# Side-chain chemistry of a minibinder against S-adenosylmethionine decarboxylase proenzyme

This site on the S-adenosylmethionine decarboxylase proenzyme of Betaproteobacteria poses a mixed chemical problem. Its helices display nonpolar side chains beside acidic ones, so a binder must cover greasy surface without stranding charges, while also accommodating the target's N-terminal segment. All structures and binding effects described here come from computation, not experiment.

Target sequence: MKREVLPNRVPDSVPGPVSSAAAADNTLEHRPTGTHVLADLGGIAAEKLCSCEWLDTLLRSAAQAANARVLHSHFHGFGDGQGVTGVVLLAESHISIHTWPECGFAAADIFMCGDAQPELALAIVMEALQPASHSVQSIYRSPPGRLP

Starting 94-residue binder: GLTLEEVKEKIKNGEFKDPFLKKHKKKMVKAMEKALKEKGYKNLEEALENSKLDIAILNVILEVKEKGKKKRRTFVFIFGKDGKFRALYSLRDQ

Each step introduces mutations into the incumbent, the best binder so far, and is compared with it. Mutations come in pairs, so an outcome cannot be assigned to either one alone.

## The helical face and the binder's tail

Step 1 introduces p.Ile55Val and p.Phe85Leu, and predicted affinity falls sharply. In a binder loop, Ile55 lies against target Glu127 and Ala128, whereas the shorter valine reaches only Ala128. Leu85 gives up the phenylalanine's contact with target Val5, and the pose shifts. Both mutations remove nonpolar surface, a plausible cause.

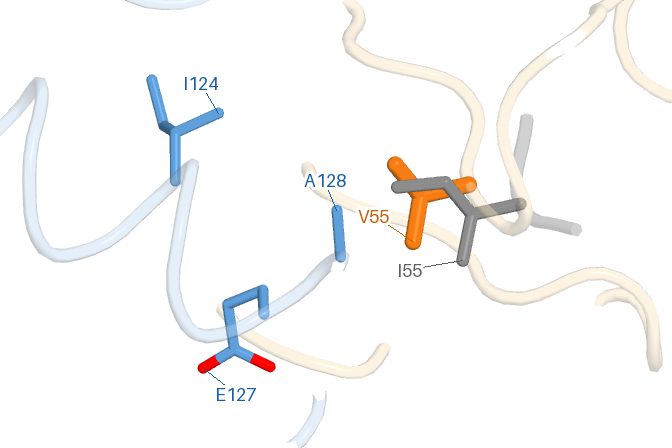
The p.Ile55Val site near target Ile124, Glu127 and Ala128, with the old side chain gray, the new one orange and target residues blue. These views use one predicted model apiece and draw its polar contacts as dashes; the description keeps to bonds found in a majority of the models.

With p.Leu53Ile and p.Leu91Gly in step 2, the modelled interaction gets stronger. Ile53 keeps the loop's contacts with target Trp54, Thr57 and Leu58. Gly91 largely withdraws from target Gln117 and Leu120, but binder Thr74 now meets Leu120, and binder Gln94 hydrogen-bonds to target Asp115 and Gln117. A flexible glycine may let the tail settle. Both mutations are carried forward.

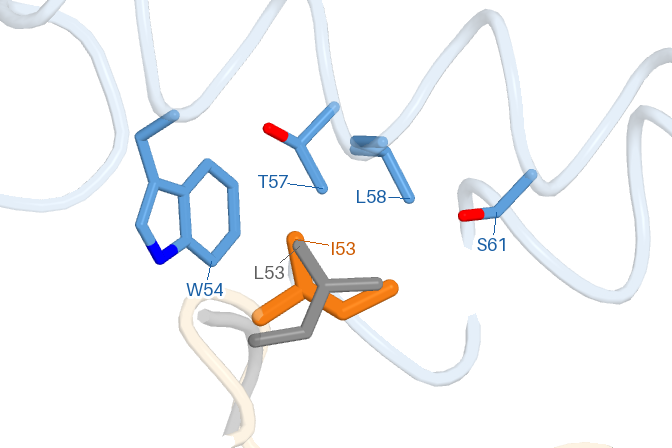
The p.Leu53Ile site with target Trp54, Thr57, Leu58 and Ser61.

Step 3 combines p.Ile53Thr with p.Tyr89Pro and is predicted to bind far more weakly. No reliable pose emerges, so the new contacts are unknown. Threonine brings a hydroxyl to a largely nonpolar patch. Proline probably distorts the binder's third strand, and it removes a ring that contacts target Met1 and Ala123 and hydrogen-bonds to Arg3 and Glu127.

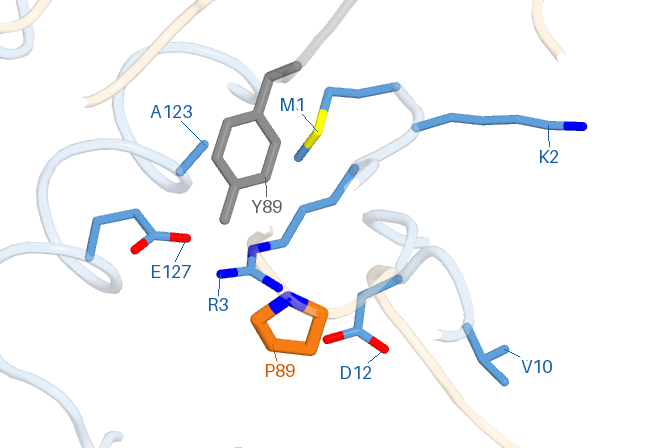
The p.Tyr89Pro variant laid onto the earlier pose, near target Met1, Arg3, Ala123 and Glu127.

In step 4, p.Phe16Tyr and p.Gly91Trp are expected to reduce affinity greatly. Tyr16 keeps target Leu6 but loses Glu4. Trp91 restores packing against target Gln117 and Leu120, yet the pose shifts, binder Thr74 leaves Leu120, and binder Arg86 loses its salt bridge to target Glu127. The bulky indole may displace more useful contacts.

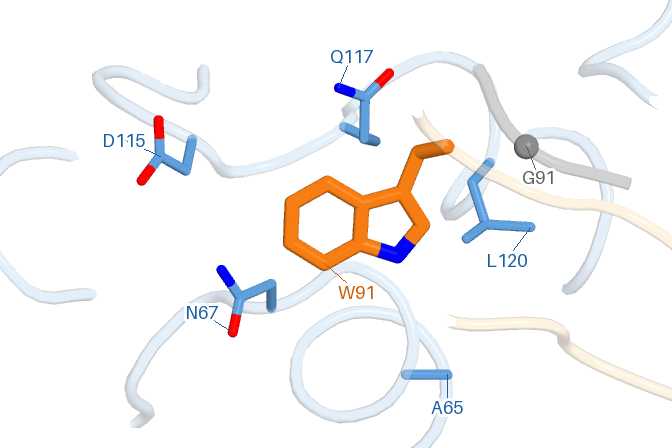
The p.Gly91Trp site with target Asp115, Gln117 and Leu120.

Step 5 makes p.Ile53Trp and p.Asp54Tyr, and the modelled interaction gets weaker. Binder Tyr54 gains packing on target Lys48 and Trp54, but Trp53 no longer reaches target Leu58. Binder Lys52 also loses its backbone hydrogen bond to target Trp54, suggesting that the loop seats poorly with adjacent large rings.

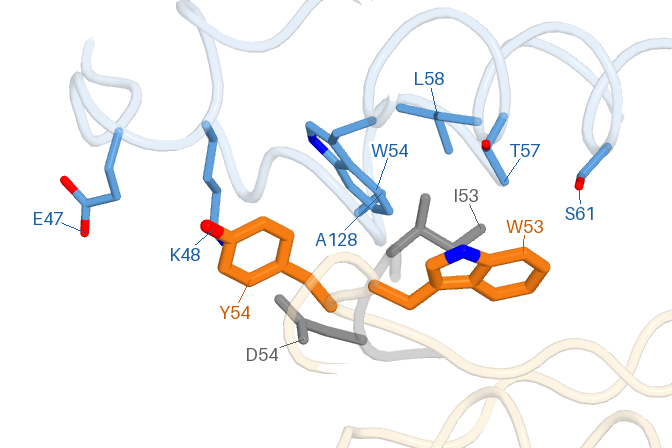
The p.Ile53Trp and p.Asp54Tyr sites with target Lys48, Trp54, Thr57 and Leu58.

Predicted affinity falls with p.Ile57Met and p.Arg92Glu in step 6. Met57, on the first strand, keeps target Ile124 and adds Ser61. Glu92 forfeits the arginine's salt bridge to target Glu119 and backbone hydrogen bond to Gln117, and binder Gln94 loses its hydrogen bonds too. An acid probably suits this acidic surface poorly.

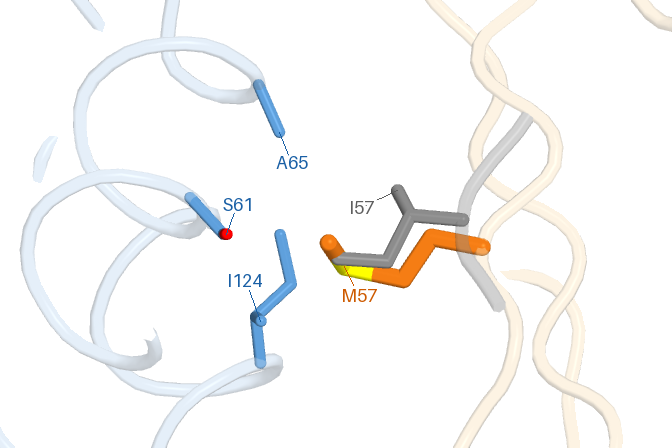
The p.Ile57Met site with target Ser61, Ala65 and Ile124.

## The target's N-terminal segment and adjoining helix contacts

Step 7, with p.Lys17Asn and p.Ile55Phe, is predicted to bind more tightly. Where Ile55 contacts only target Ala128, Phe55 spans Ile124, Glu127 and Ala128, presumably burying more helix surface. The pose shifts and engages a different part of the target's N-terminal segment: Lys17 bonds to Glu4, whereas Asn17 pairs backbones with Pro11, and binder Phe16 now rests on Val10 and Asp12. This variant becomes the incumbent.

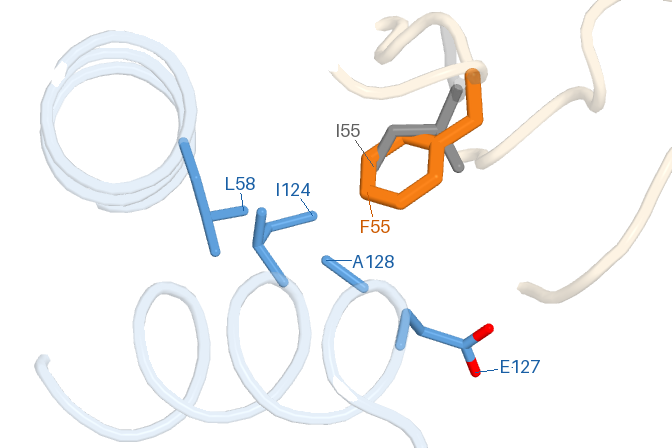
The p.Ile55Phe site with target Leu58, Ile124, Glu127 and Ala128, the old binder laid onto the new pose.

Step 8 applies p.Lys10Glu and p.Leu88Gln, which are expected to reduce affinity. In the incumbent, helical Lys10 lies against target Asp12, while Leu88 on the third strand packs against target Val10 and pairs with its backbone. These contacts disappear as the pose shifts, along with the binder's Asn17 pairing. Glutamate may be repelled by Asp12, and polar glutamine is a poor partner for valine.

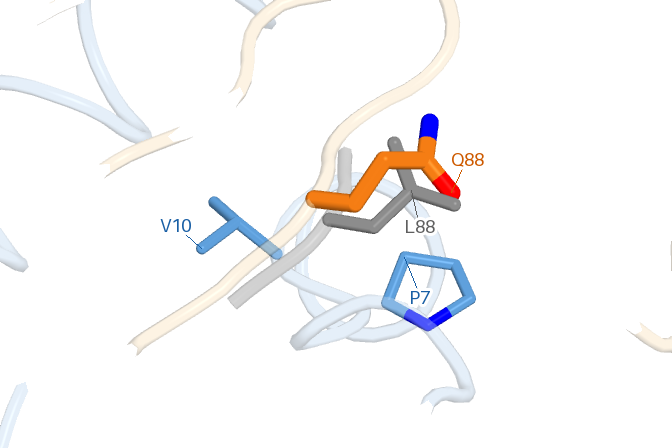
The p.Leu88Gln site with target Pro7 and Val10.

The modelled interaction gets weaker in step 9, under p.Leu88Phe and p.Ser90Pro. Phe88 holds no lasting contact, and Pro90 loses the serine's backbone pairing with target Asn8. Proline has no amide hydrogen to donate and fits strands badly, which may help explain the shifted pose.

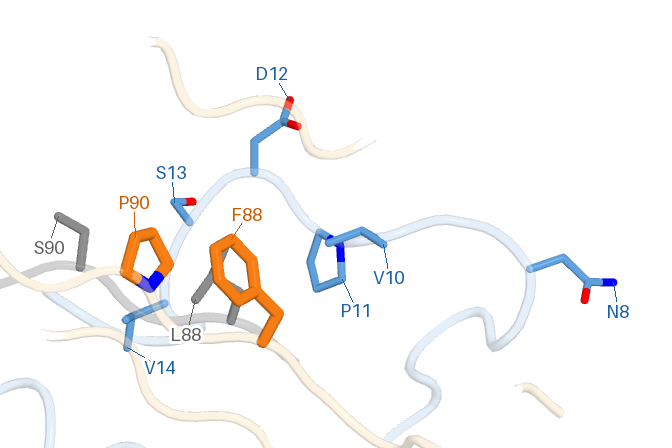
The p.Leu88Phe and p.Ser90Pro sites with target Asn8, Val10, Pro11 and Asp12.

Step 10 brings p.Ile53Val and p.Tyr89Phe, and predicted affinity falls. The smaller Val53 loses target Trp54. Tyr89 bridges target Pro7 and Arg9 to Ala123 and Glu127, hydrogen-bonding to the glutamate, but Phe89 retains only Ala123. The hydroxyl may hold the ring between the segment and the helix.

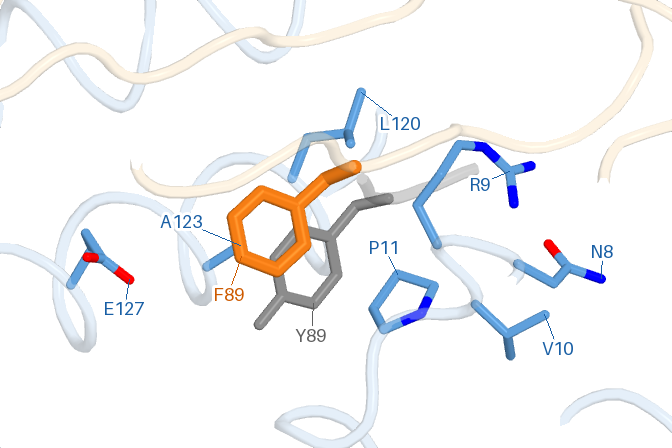
The p.Tyr89Phe site with target Arg9, Ala123 and Glu127.

With p.Phe16Lys and p.Phe55Ala, the step 11 variant is predicted to bind much more weakly. Lys16 abandons target Val10 and Asp12. Ala55 leaves the Ile124–Ala128 patch of the target and, in a different pose, forms a backbone hydrogen bond to target Trp54. The two rings probably help to fix the binder's orientation.

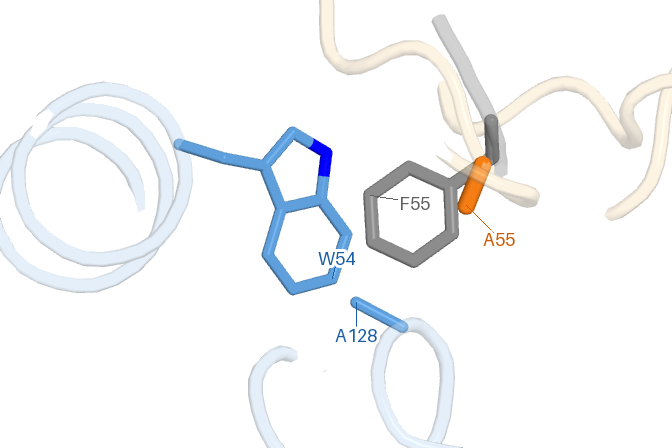
The p.Phe55Ala site with target Trp54 and Ala128, the old binder laid onto the new pose.

## The binder loop beside target Trp54

In step 12, p.Leu48Ala and p.Ile53Leu are expected to enhance affinity. Position 48, in a binder helix, has no persistent target contact before or after, and the restored Leu53 meets target Trp54, Thr57 and Leu58 just as isoleucine does. Binder Asp18 gains target Val10, while binder Ile57 and Ile78 lose some helix packing. The contacts do not explain the gain. Both mutations are retained.

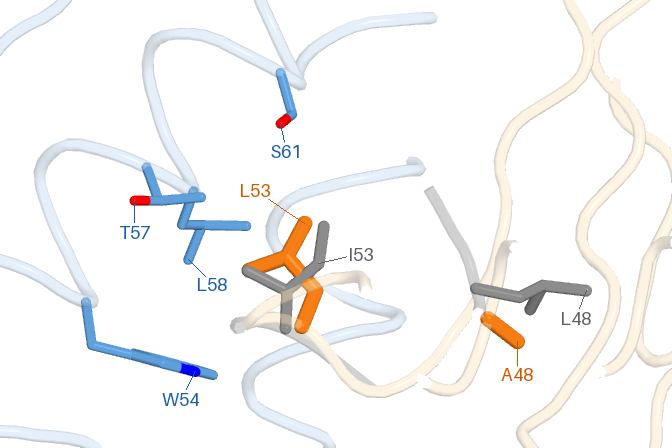
The p.Ile53Leu and p.Leu48Ala sites with target Trp54, Thr57, Leu58 and Ser61.

Step 13 pairs p.Leu53Met with p.Phe55Tyr, and the modelled interaction gets much weaker. Met53 keeps the leucine's partners. Tyr55 keeps target Ile124 but trades Glu127 and Ala128 for Ser61. Its hydroxyl may be hard to bury where phenylalanine sits, although the more flexible methionine could also contribute.

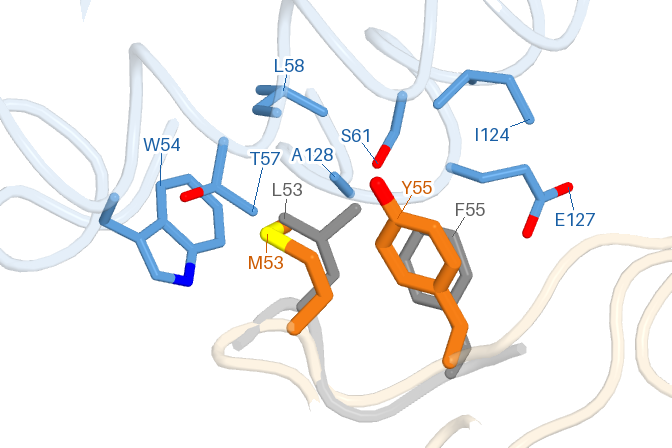
The p.Leu53Met and p.Phe55Tyr sites with target Trp54, Ser61, Ile124, Glu127 and Ala128.

Step 14 tests p.Leu53Phe and p.Arg73Trp; predicted affinity falls. Phe53 adds target Ser61 to the leucine's contacts, while position 73 on the second strand stays clear of the target. Binder Asn59 loses its hydrogen bond to target Asn67, and binder Val76 leaves target Ala65. Other contacts form, however, so the cause is unclear.

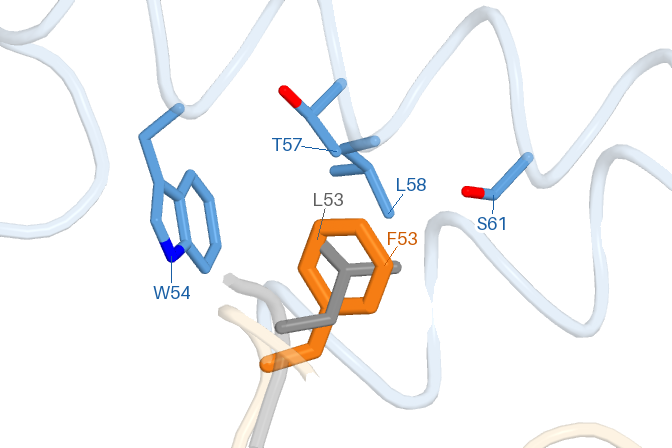
The p.Leu53Phe site with target Trp54, Thr57, Leu58 and Ser61.

## Target Glu53, Glu127 and their surroundings

In step 15, p.Lys52Asn and p.Ile78Glu are expected to reduce affinity substantially. Asn52 keeps the backbone hydrogen bond to target Trp54 and adds a hydrogen bond to Thr57, but loses the salt bridge to Glu53. On the second strand, Ile78 only grazes the target, whereas Glu78 places a negative charge near target Glu127. Lost attraction and added repulsion probably combine.

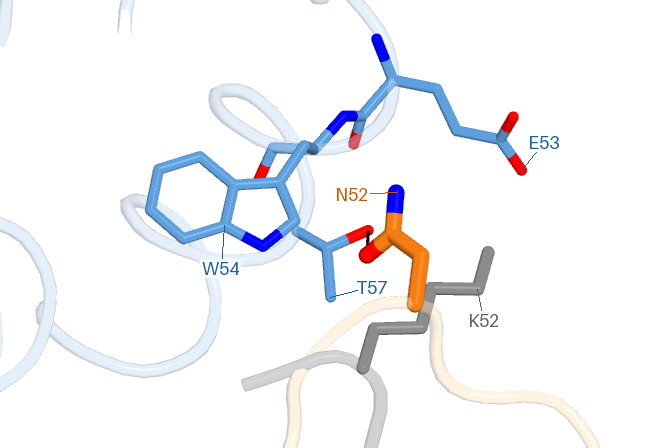
The p.Lys52Asn site with target Glu53, Trp54 and Thr57.

The step 16 variant, carrying p.Phe55Leu and p.Leu88Phe, is predicted to bind more weakly. Leu55 keeps target Glu127 and Ala128 but falls short of Ile124. As in step 9, Phe88 loses target Val10, the pose shifts, and binder Asn17 no longer pairs with target Pro11. The repetition suggests that a ring fits position 88 poorly.

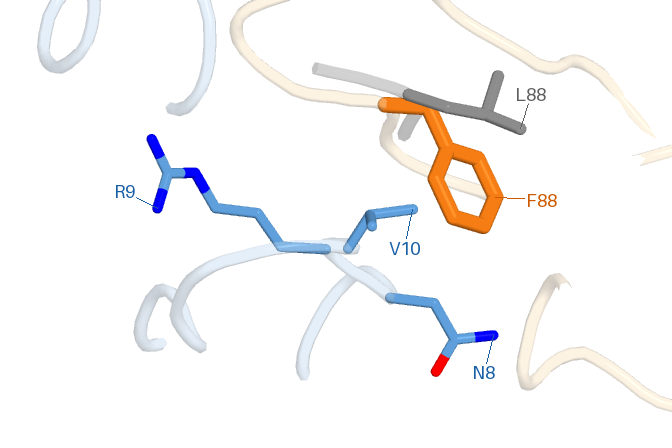
The p.Leu88Phe site with target Asn8, Arg9 and Val10.

Step 17 introduces p.Ile78Glu and p.Arg86Glu, and predicted affinity falls steeply. Arg86, on the third strand, forms a salt bridge with target Glu127 and a hydrogen bond to its backbone. Both are lost, and Glu78 and Glu86 each sit close to that acid. Repulsion probably drives the shift in pose, in which binder Phe16 leaves target Val10 and Asp12.

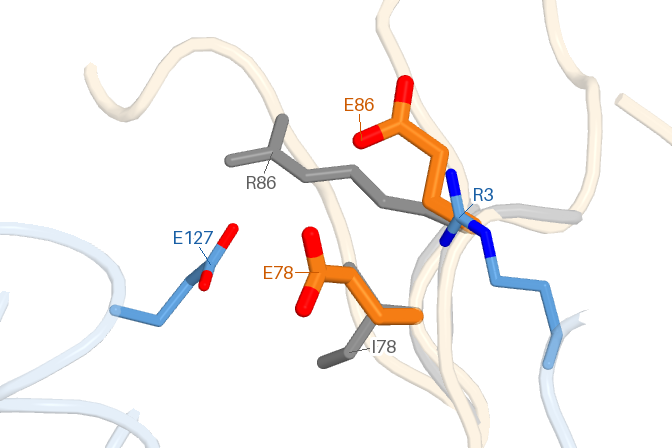
The p.Arg86Glu and p.Ile78Glu sites with target Arg3 and Glu127, the old binder laid onto the new pose.

## The resulting interface

The best design is the step 12 variant, which differs from the start by p.Lys17Asn, p.Leu48Ala, p.Ile55Phe and p.Leu91Gly. It is predicted to bind far more tightly than the starting binder, and its interface is modelled with confidence.

Final binder sequence: GLTLEEVKEKIKNGEFNDPFLKKHKKKMVKAMEKALKEKGYKNLEEAAENSKLDFAILNVILEVKEKGKKKRRTFVFIFGKDGKFRALYSGRDQ

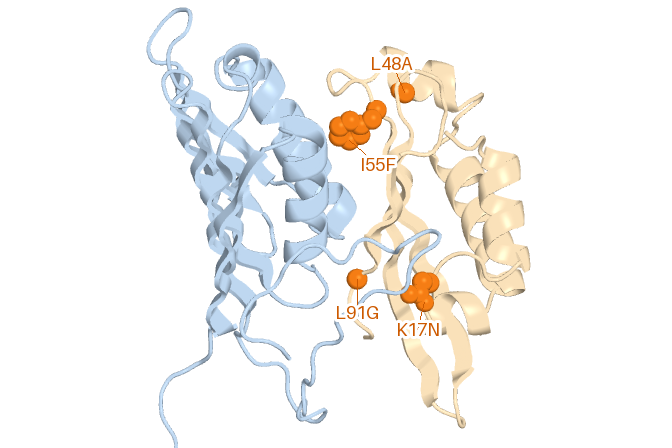
The final complex, with the target pale blue, the binder pale orange and side chains that differ from the start as orange spheres.

On the target helices, the predictions favor leucine or isoleucine at binder position 53, against Trp54 and Leu58, and phenylalanine at 55, across Ile124 to Ala128. They favor positive charges around this core, with binder Lys52, Arg86 and Arg92 facing target Glu53, Glu127 and Glu119, respectively. Binder Tyr89 supplies both a ring and a hydroxyl for Glu127, and a small residue at 91 appears to leave room for the tail.

Along the target's N-terminal segment, the predictions favor backbone pairing through binder Asn17, Leu88 and Ser90, with Phe16 and Leu88 covering target Val10. With the caveat that no mutation is tested alone, they argue against acids at binder positions 10, 78, 86 and 92, proline in the third strand, large rings at 53, 88 and 91, and a smaller or hydroxyl-bearing side chain at 55.